The target is a DUF3572 family protein from Hyphomicrobiales, and the sequence used here may be a single domain of it. The site is a mostly helical surface bordered by loops, with a mix of hydrophobic, polar and charged side chains. The binder is a 119-residue nanobody, numbered sequentially along its chain rather than by an antibody scheme.

Target sequence: MPIKERPAERARADDIALQALTFLAGDAERIAGFLEATGLDPSGLRDAVKRADFGAGVLAYLLSDEPLLLVFCAHASVEPATVSRAHDLLSPPVDPDSVVRRAH

Starting nanobody: EVQLQESGGGLVQAGGSLRLSCAASGRNIILYSMGWFRQAPGKEREFVAEIRLSDGSTYYADSVKGRFTISRDNAKNTVYLQMNSLKPEDTAVYYCAAVRLLNRDKYYWGQGTQVTVSS

Modelled complex:
């Protein structure tokens, strides 16, 4: 049944990433920390949210900051392992068009 | 700001091996992709290999697949390029590069390390 559940697993992972972004955006210090760590400003964030890998990036940020991750997990009623699984599900496979490969 | 320091270059005979290292210093290195580029005399800089530090995903230029392996040690903020079965056409200056996962506007570069493969 794992194959039949992959669309539902991905939808859940997308929902966790959306909750994570909402959690960050709902507090001025949280969103400022996210922007600083990712090097984004408001226009860069506007472009970044359109990318397919954005949700994975939000979750990677939370996973890199354990105290913040635990606050989010309490807020969203999820376990840290669930966030880690969602991150893995949202991370794209190795892609020949990777950003580093096309650096200018 | 991220600073990159390469090491491990040198002279090696064809068929030999070298291992390059790139140590990154800065904040939030786990939120970067890191990789290697190379530039031979008279040629444009070309992509070699990359690794996404958050999950370890890798990929390679076709010319090095099966011969080169990129790996990471996140505790040391270091990536490695294991180069096996080296050929004279692998001779180049190898540059380490880093870019933020979510903001690709700025690339960080090392100073480069020379790899020379003799016949």
């Amino acid at each position: 049944m794992p194959i039949k559940e992959r669309p539902a697993e991905r939808a859940r992972a997308d929902d966790i990433a959306l909750q994570a972004l909402t959690f960050l955006a709902g507090d001025a210090e949280r969103i400022a920390g996210f922007l600083e760590a990712t090097g984004l400003d408001p226009s860069g964030l506007r472009d970044a949210v359109k990318r397919a890998d954005f949700g994975a990036g939000v979750l990677a940020y939370l996973l890199s900051d354990e105290p913040l991750l635990l606050v989010f997990c309490a807020h969203a009623s999820v376990e840290p392992a669930t966030v880690s699984r969602a991150h893995d599900l949202l991370s794209p496979p190795v892609d020949p068009d990777s950003v580093v490969r096309r650096a200018h | 700001e991220v600073q990159l320091q390469e090491s491990g270059g040198g002279l090696v005979q064809a068929g030999g091996s070298l291992r390059l290292s790139c140590a990154a210093s800065g904040r939030n290195i786990i939120l970067y992709s890191m990789g290697w580029f190379r530039q031979a005399p008279g040629k444009e800089r070309e992509f070699v290999a990359e690794i996404r530090l958050s999950d370890g995903s890798t990929y390679y230029a076709d010319s090095v697949k099966g011969r080169f392996t990129i790996s990471r040690d996140n505790a040391k903020n270091t990536v490695y390029l294991q180069m096996n079965s080296l050929k004279p056409e692998d001779t180049a200056v190898y540059y380490c590069a880093a870019v933020r996962l979510l903001n690709r506007d700025k690339y960080y570069w090392g100073q480069g390390t020379q790899v020379t493969v003799s016949s």

All structures and binding changes described here come from prediction, and none is measured at the bench. Each trial makes substitutions in the incumbent, the best nanobody so far, and is compared with it.

Trial 1 combines V99F, R104H and Y107F in CDR3, and predicted binding is essentially unchanged. Binder R104 forms a salt bridge with target D53 but also lies near the positive target R51. H104 gives up both for a hydrogen bond to R51 and contact with target R102. The two new phenylalanines pack on target V99. Gains and losses may cancel, and the starting design remains the incumbent.

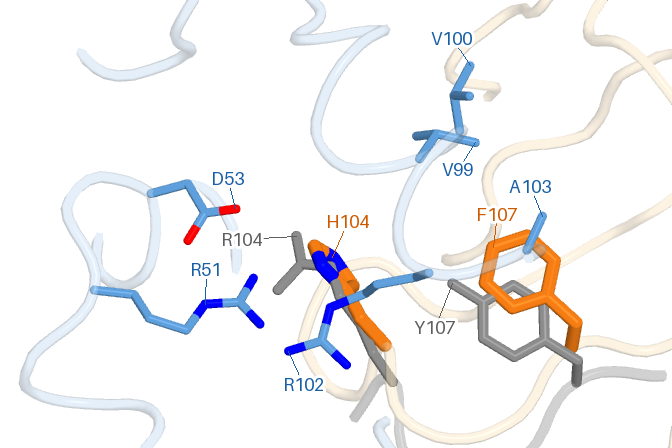
R104H and Y107F near target R51, D53, V99 and R102, with old side chains in gray, new ones in orange and target residues in blue. In every panel, a dashed line is a polar contact in that particular model; the discussion ignores those that don't recur across predictions.

Trial 2, S57I in CDR2, is disfavored by the calculation. The serine only grazes target P92 and V94. Isoleucine reaches target P93, but binder R52 stops packing on P92, so the branched side chain may disturb its neighbor's fit against this loop. S57 stays.

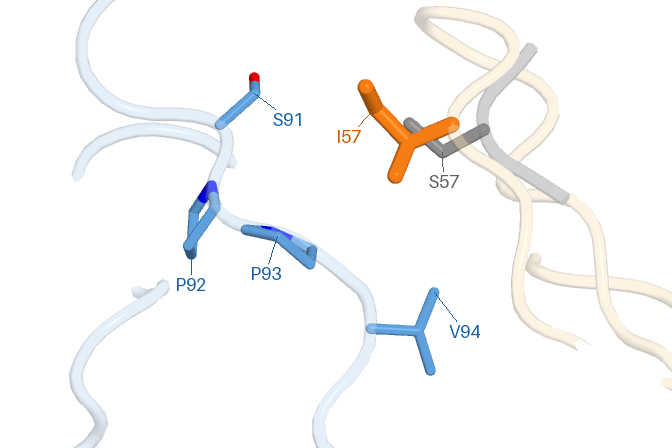
S57I beside target S91, P92, P93 and V94.

In trial 3, S54G in CDR2, predicted affinity falls sharply. The model cannot place the variant reliably on the target. Binder S54 has only glancing contact with target A60 and H87, too little to explain the loss, though glycine may make the loop too flexible. The substitution is dropped.

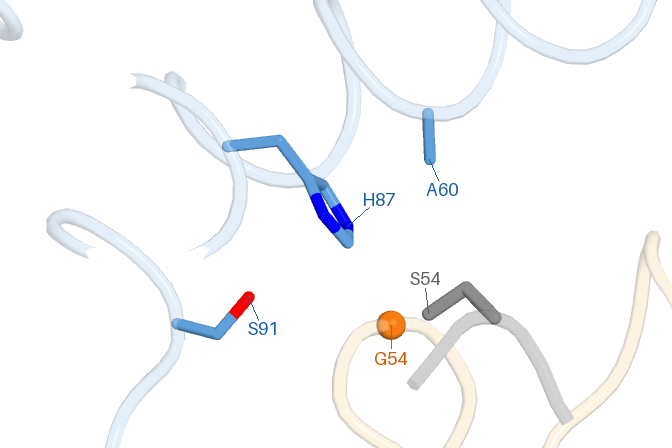
S54G near target A60, H87 and S91, with the variant laid onto the earlier pose.

Trial 4 makes D55G in CDR2, and predicted binding is reduced. The aspartate brushes target H87 and S91, while the glycine merely brushes target D88. Binder N28 and I30 gain packing on target S64, so the contacts offer no clear reason for the decline. D55 is retained.

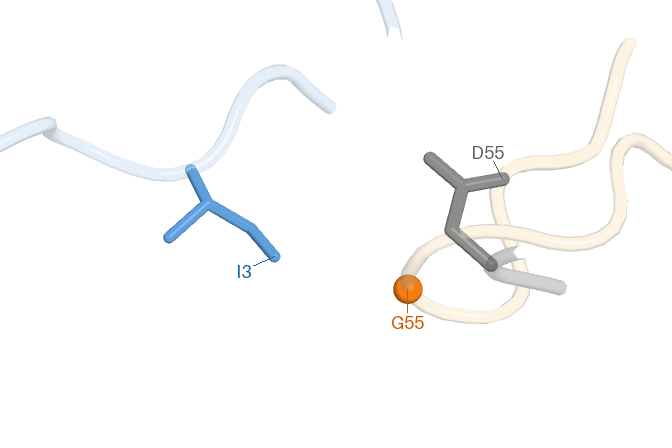
D55G with target I3, the old binder laid onto the new pose.

Trial 5 pairs E50V with R52M and is predicted to impair binding severely. In the incumbent, binder E50 and R52 hydrogen-bond to the backbone of target V100 and P92, respectively. Neither hydrophobic replacement can make such a side-chain bond, and no dependable complex emerges. The two effects cannot be separated, and both substitutions are discarded.

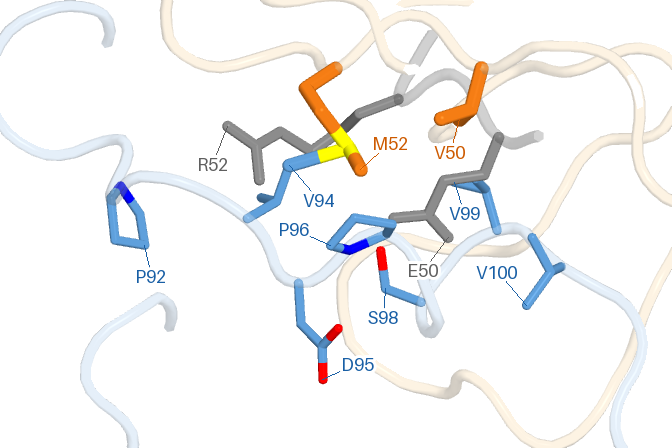
E50V and R52M along the target stretch from P92 to V100.

With L102Y in CDR3, trial 6, predicted affinity rises. The leucine packs on target F34, T38, F54 and G57. Tyrosine keeps T38 and F54, reaches target L40 and R51, and hydrogen-bonds to the backbone of target D53. A ring with a polar tip seems to suit a hydrophobic patch that has backbone exposed at its edge.

The rest of the interface adjusts. Binder N28 hydrogen-bonds to target S64, and binder I30 settles on target A60 and S64. Binder L31 leaves target A37 and A60, and binder R52 loses its bond to target P92. This variant becomes the incumbent.

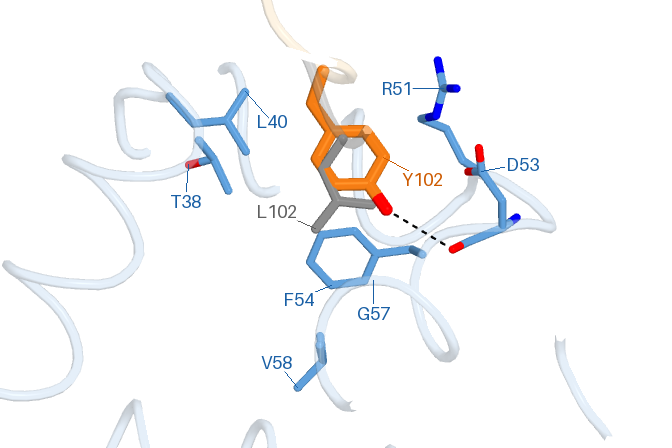
L102Y among target T38, L40, R51, D53, F54 and G57.

Trial 7, L101K in CDR3, is strongly disfavored by the calculation. Binder L101 now makes only slight contact with target R51 and D53, yet the lysine variant has no trustworthy placement. Repulsion from R51 or a change in loop shape could be responsible, but the contacts do not settle it. L101 stays.

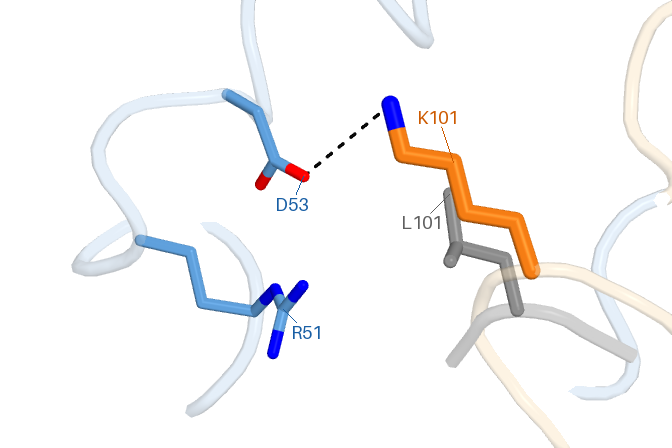
L101K next to target R51 and D53.

Trial 8 brings together I30V, S54Y and the reversion Y102L, and predicted binding is greatly reduced. The model finds no reliable arrangement. The variant removes the tyrosine favored in trial 6, puts a bulky ring where binder S54 hydrogen-bonds through its backbone to target H87, and trims a side chain resting on target A60 and S64. No single change can be blamed, and none is kept from this trial.

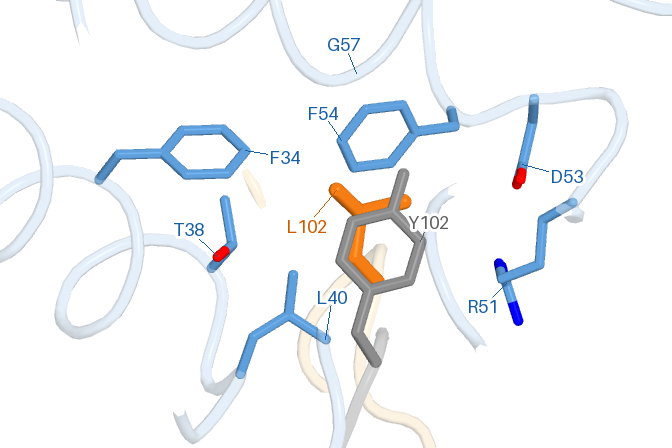
Y102L with target F34, T38, L40, R51, D53 and F54.

For trial 9, Y32I in CDR1, predicted affinity falls steeply. Binder Y32 scarcely meets target A37, so lost contact does not account for the model's failure to settle on a complex. The ring may instead support the nanobody's own loops. The incumbent stands.

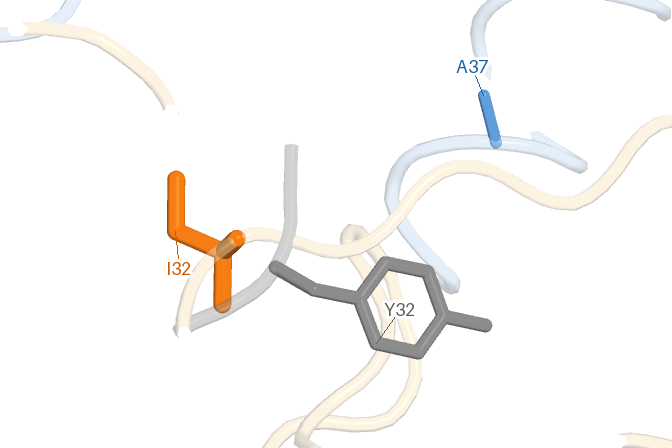
Y32I near target A37, with the variant laid onto the earlier pose.

Trial 10, R52Y with R100P, is predicted to impair binding heavily. Binder R52 at this stage forms a salt bridge with target D53, whereas Y52 makes no consistent contact. Binder R100 hydrogen-bonds to the backbone of target A37 and packs on target T38 and G39, while proline only grazes T38. The nanobody shifts, and binder I30 and N103 also lose packing. Losing either polar anchor could matter, and both arginines stay for now.

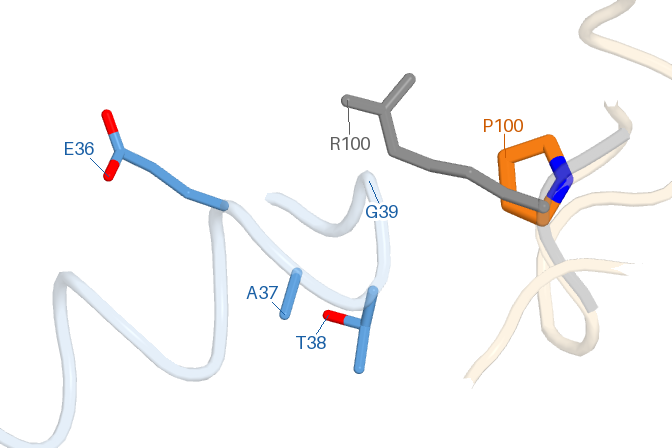
R100P beside target E36, A37, T38 and G39.

Trial 11 makes S54N, and predicted binding is about the same. Asparagine preserves the hydrogen bond from the binder backbone to target H87. Since glycine is disfavored here, a modest, neutral polar side chain may help hold that backbone in place. The incumbent keeps its serine.

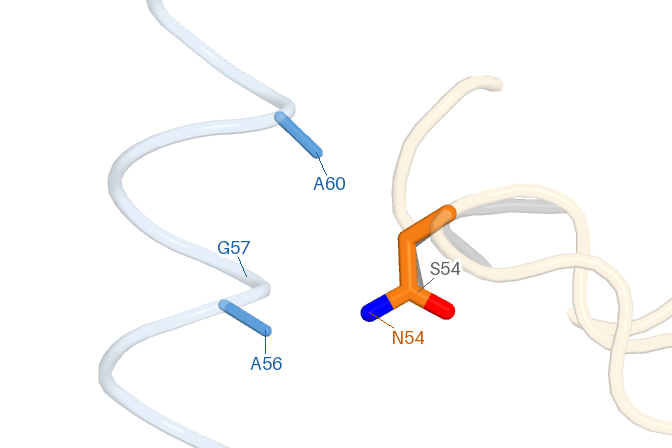
S54N near target A56, G57 and A60.

In trial 12, which combines I30V, R52K and N103S, predicted binding is improved. Binder V30 packs on target A60 and S64 just as isoleucine does. K52 keeps the salt bridge to target D53 and adds one to target D95. S103 still packs on target G39, but its hydrogen bond goes to the backbone of target T38 rather than that of G39. Binder R100 loses its bond to target A37.

The added charge pairing is a plausible contributor, although no substitution is tested alone. All three enter the incumbent, and the presence of V30 suggests that it is not the main problem in trial 8.

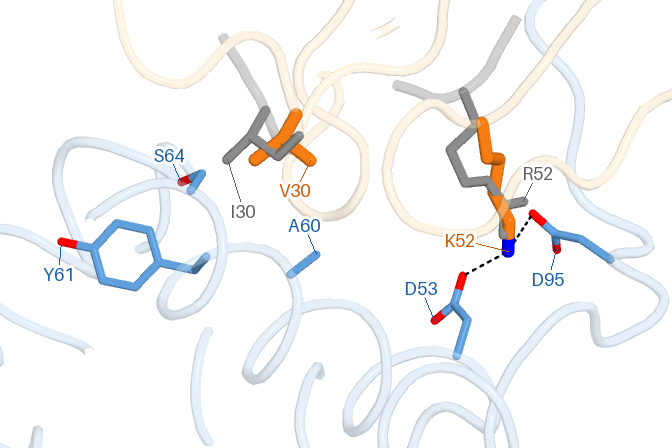
R52K and I30V with target D53, D95, A60, Y61 and S64.

Trial 13, L53M with Y59D in CDR2, is favored by the calculation. Neither leucine nor methionine at binder position 53 touches the target consistently, and D59 gives up the tyrosine's packing on target S98. The nanobody repositions, bringing binder S57 against target P92. Any benefit is probably indirect, since the new side chains' contacts do not explain it. Both are carried forward.

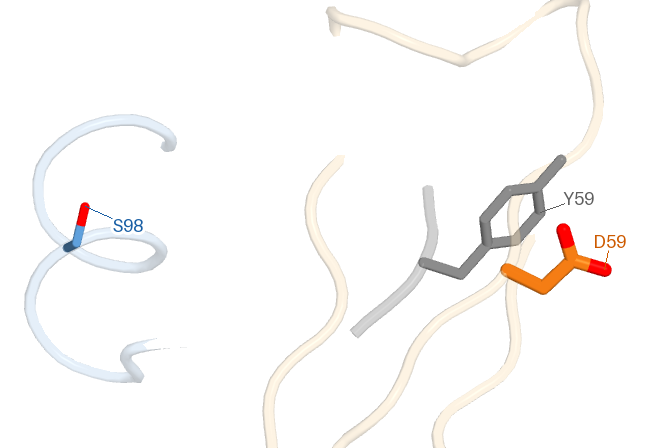
Y59D near target S98.

Trial 14 introduces G56L and S103G, and predicted affinity falls a long way. No reliable complex is obtained. Glycine at 103 lacks the hydroxyl that could bond to the backbone of target T38. Binder G56 has no lasting target contact, but leucine might strain the CDR2 turn. Either could be the cause, and neither is adopted.

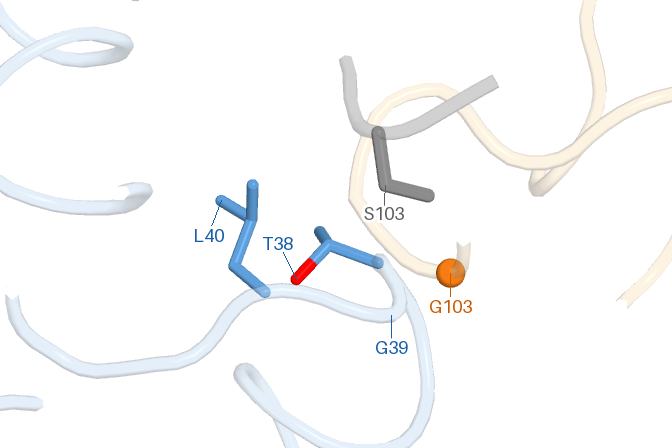
S103G beside target T38, G39 and L40, with the variant laid onto the earlier pose.

With L31Y and S103T in trial 15, predicted binding is drastically reduced. The model cannot confidently dock the variant. Binder L31 by now nestles among target F34, T38, G57 and Y61, where tyrosine may be too large. Threonine keeps a hydroxyl at 103 but adds a methyl close to target G39. Crowding at either spot is possible, and the incumbent is left as it is.

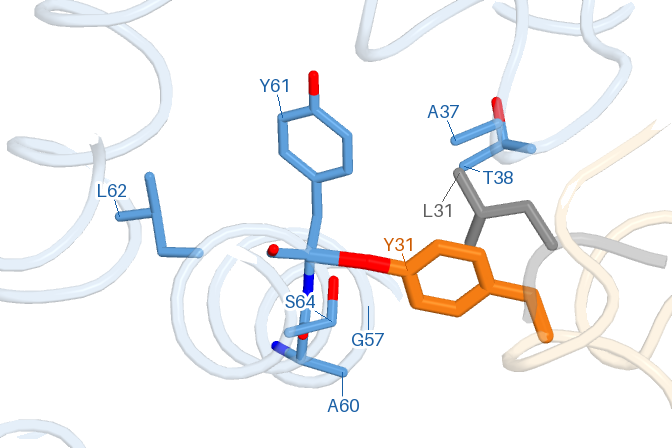
L31Y among target A37, T38, G57, A60 and Y61.

Trial 16, S54D, is heavily disfavored by the calculation. The backbone bond to target H87 survives, but the nanobody shifts and binder S57 loses target P92. The similarly sized asparagine is tolerated in an earlier incumbent, which points to charge as the likely problem, perhaps because binder D55 and target D53 already make the area acidic. S54 stays.

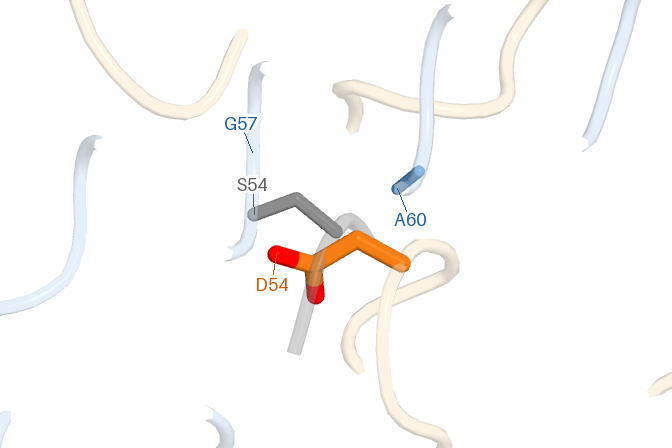
S54D near target G57 and A60.

The best design overall is the incumbent from trial 13, carrying I30V, R52K, L53M, Y59D, L102Y and N103S. Its predicted binding is greatly improved over the start, and its interface is modelled with confidence.

Final nanobody: EVQLQESGGGLVQAGGSLRLSCAASGRNIVLYSMGWFRQAPGKEREFVAEIKMSDGSTDYADSVKGRFTISRDNAKNTVYLQMNSLKPEDTAVYYCAAVRLYSRDKYYWGQGTQVTVSS

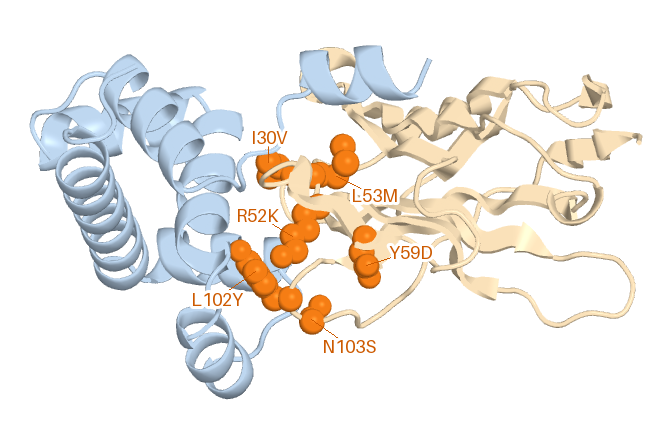
The whole final complex, with the target in pale blue, the binder in pale orange and side chains that differ from the start as orange spheres.

For this target, the predictions favor hydrophobic packing surrounded by polar anchors. The clearest preference is tyrosine over leucine at binder 102, where it finally packs on target T38, L40, A48, R51 and F54. In CDR1, aliphatic side chains at 30 and 31 cover target A60, S64, F34 and Y61, while R27 pairs with target E36 and N28 bonds to S64. In CDR3, R100 and a small polar residue at 103 bond to the target backbone at E36 and T38. In CDR2, the favored designs keep a positive charge at 52 for target D53, a modest neutral polar residue at 54 by target H87, and D55 and S57 against target P92.

The predictions argue against glycine or aspartate at binder 54, glycine at 55, isoleucine at 32 or 57, and lysine at 101, even though several of these positions make little direct contact. Losing the charges at 50, 52 or 100, adding bulk at 31, 54 or 56, and placing glycine or threonine at 103 also look unfavorable, but that evidence comes only from combined substitutions.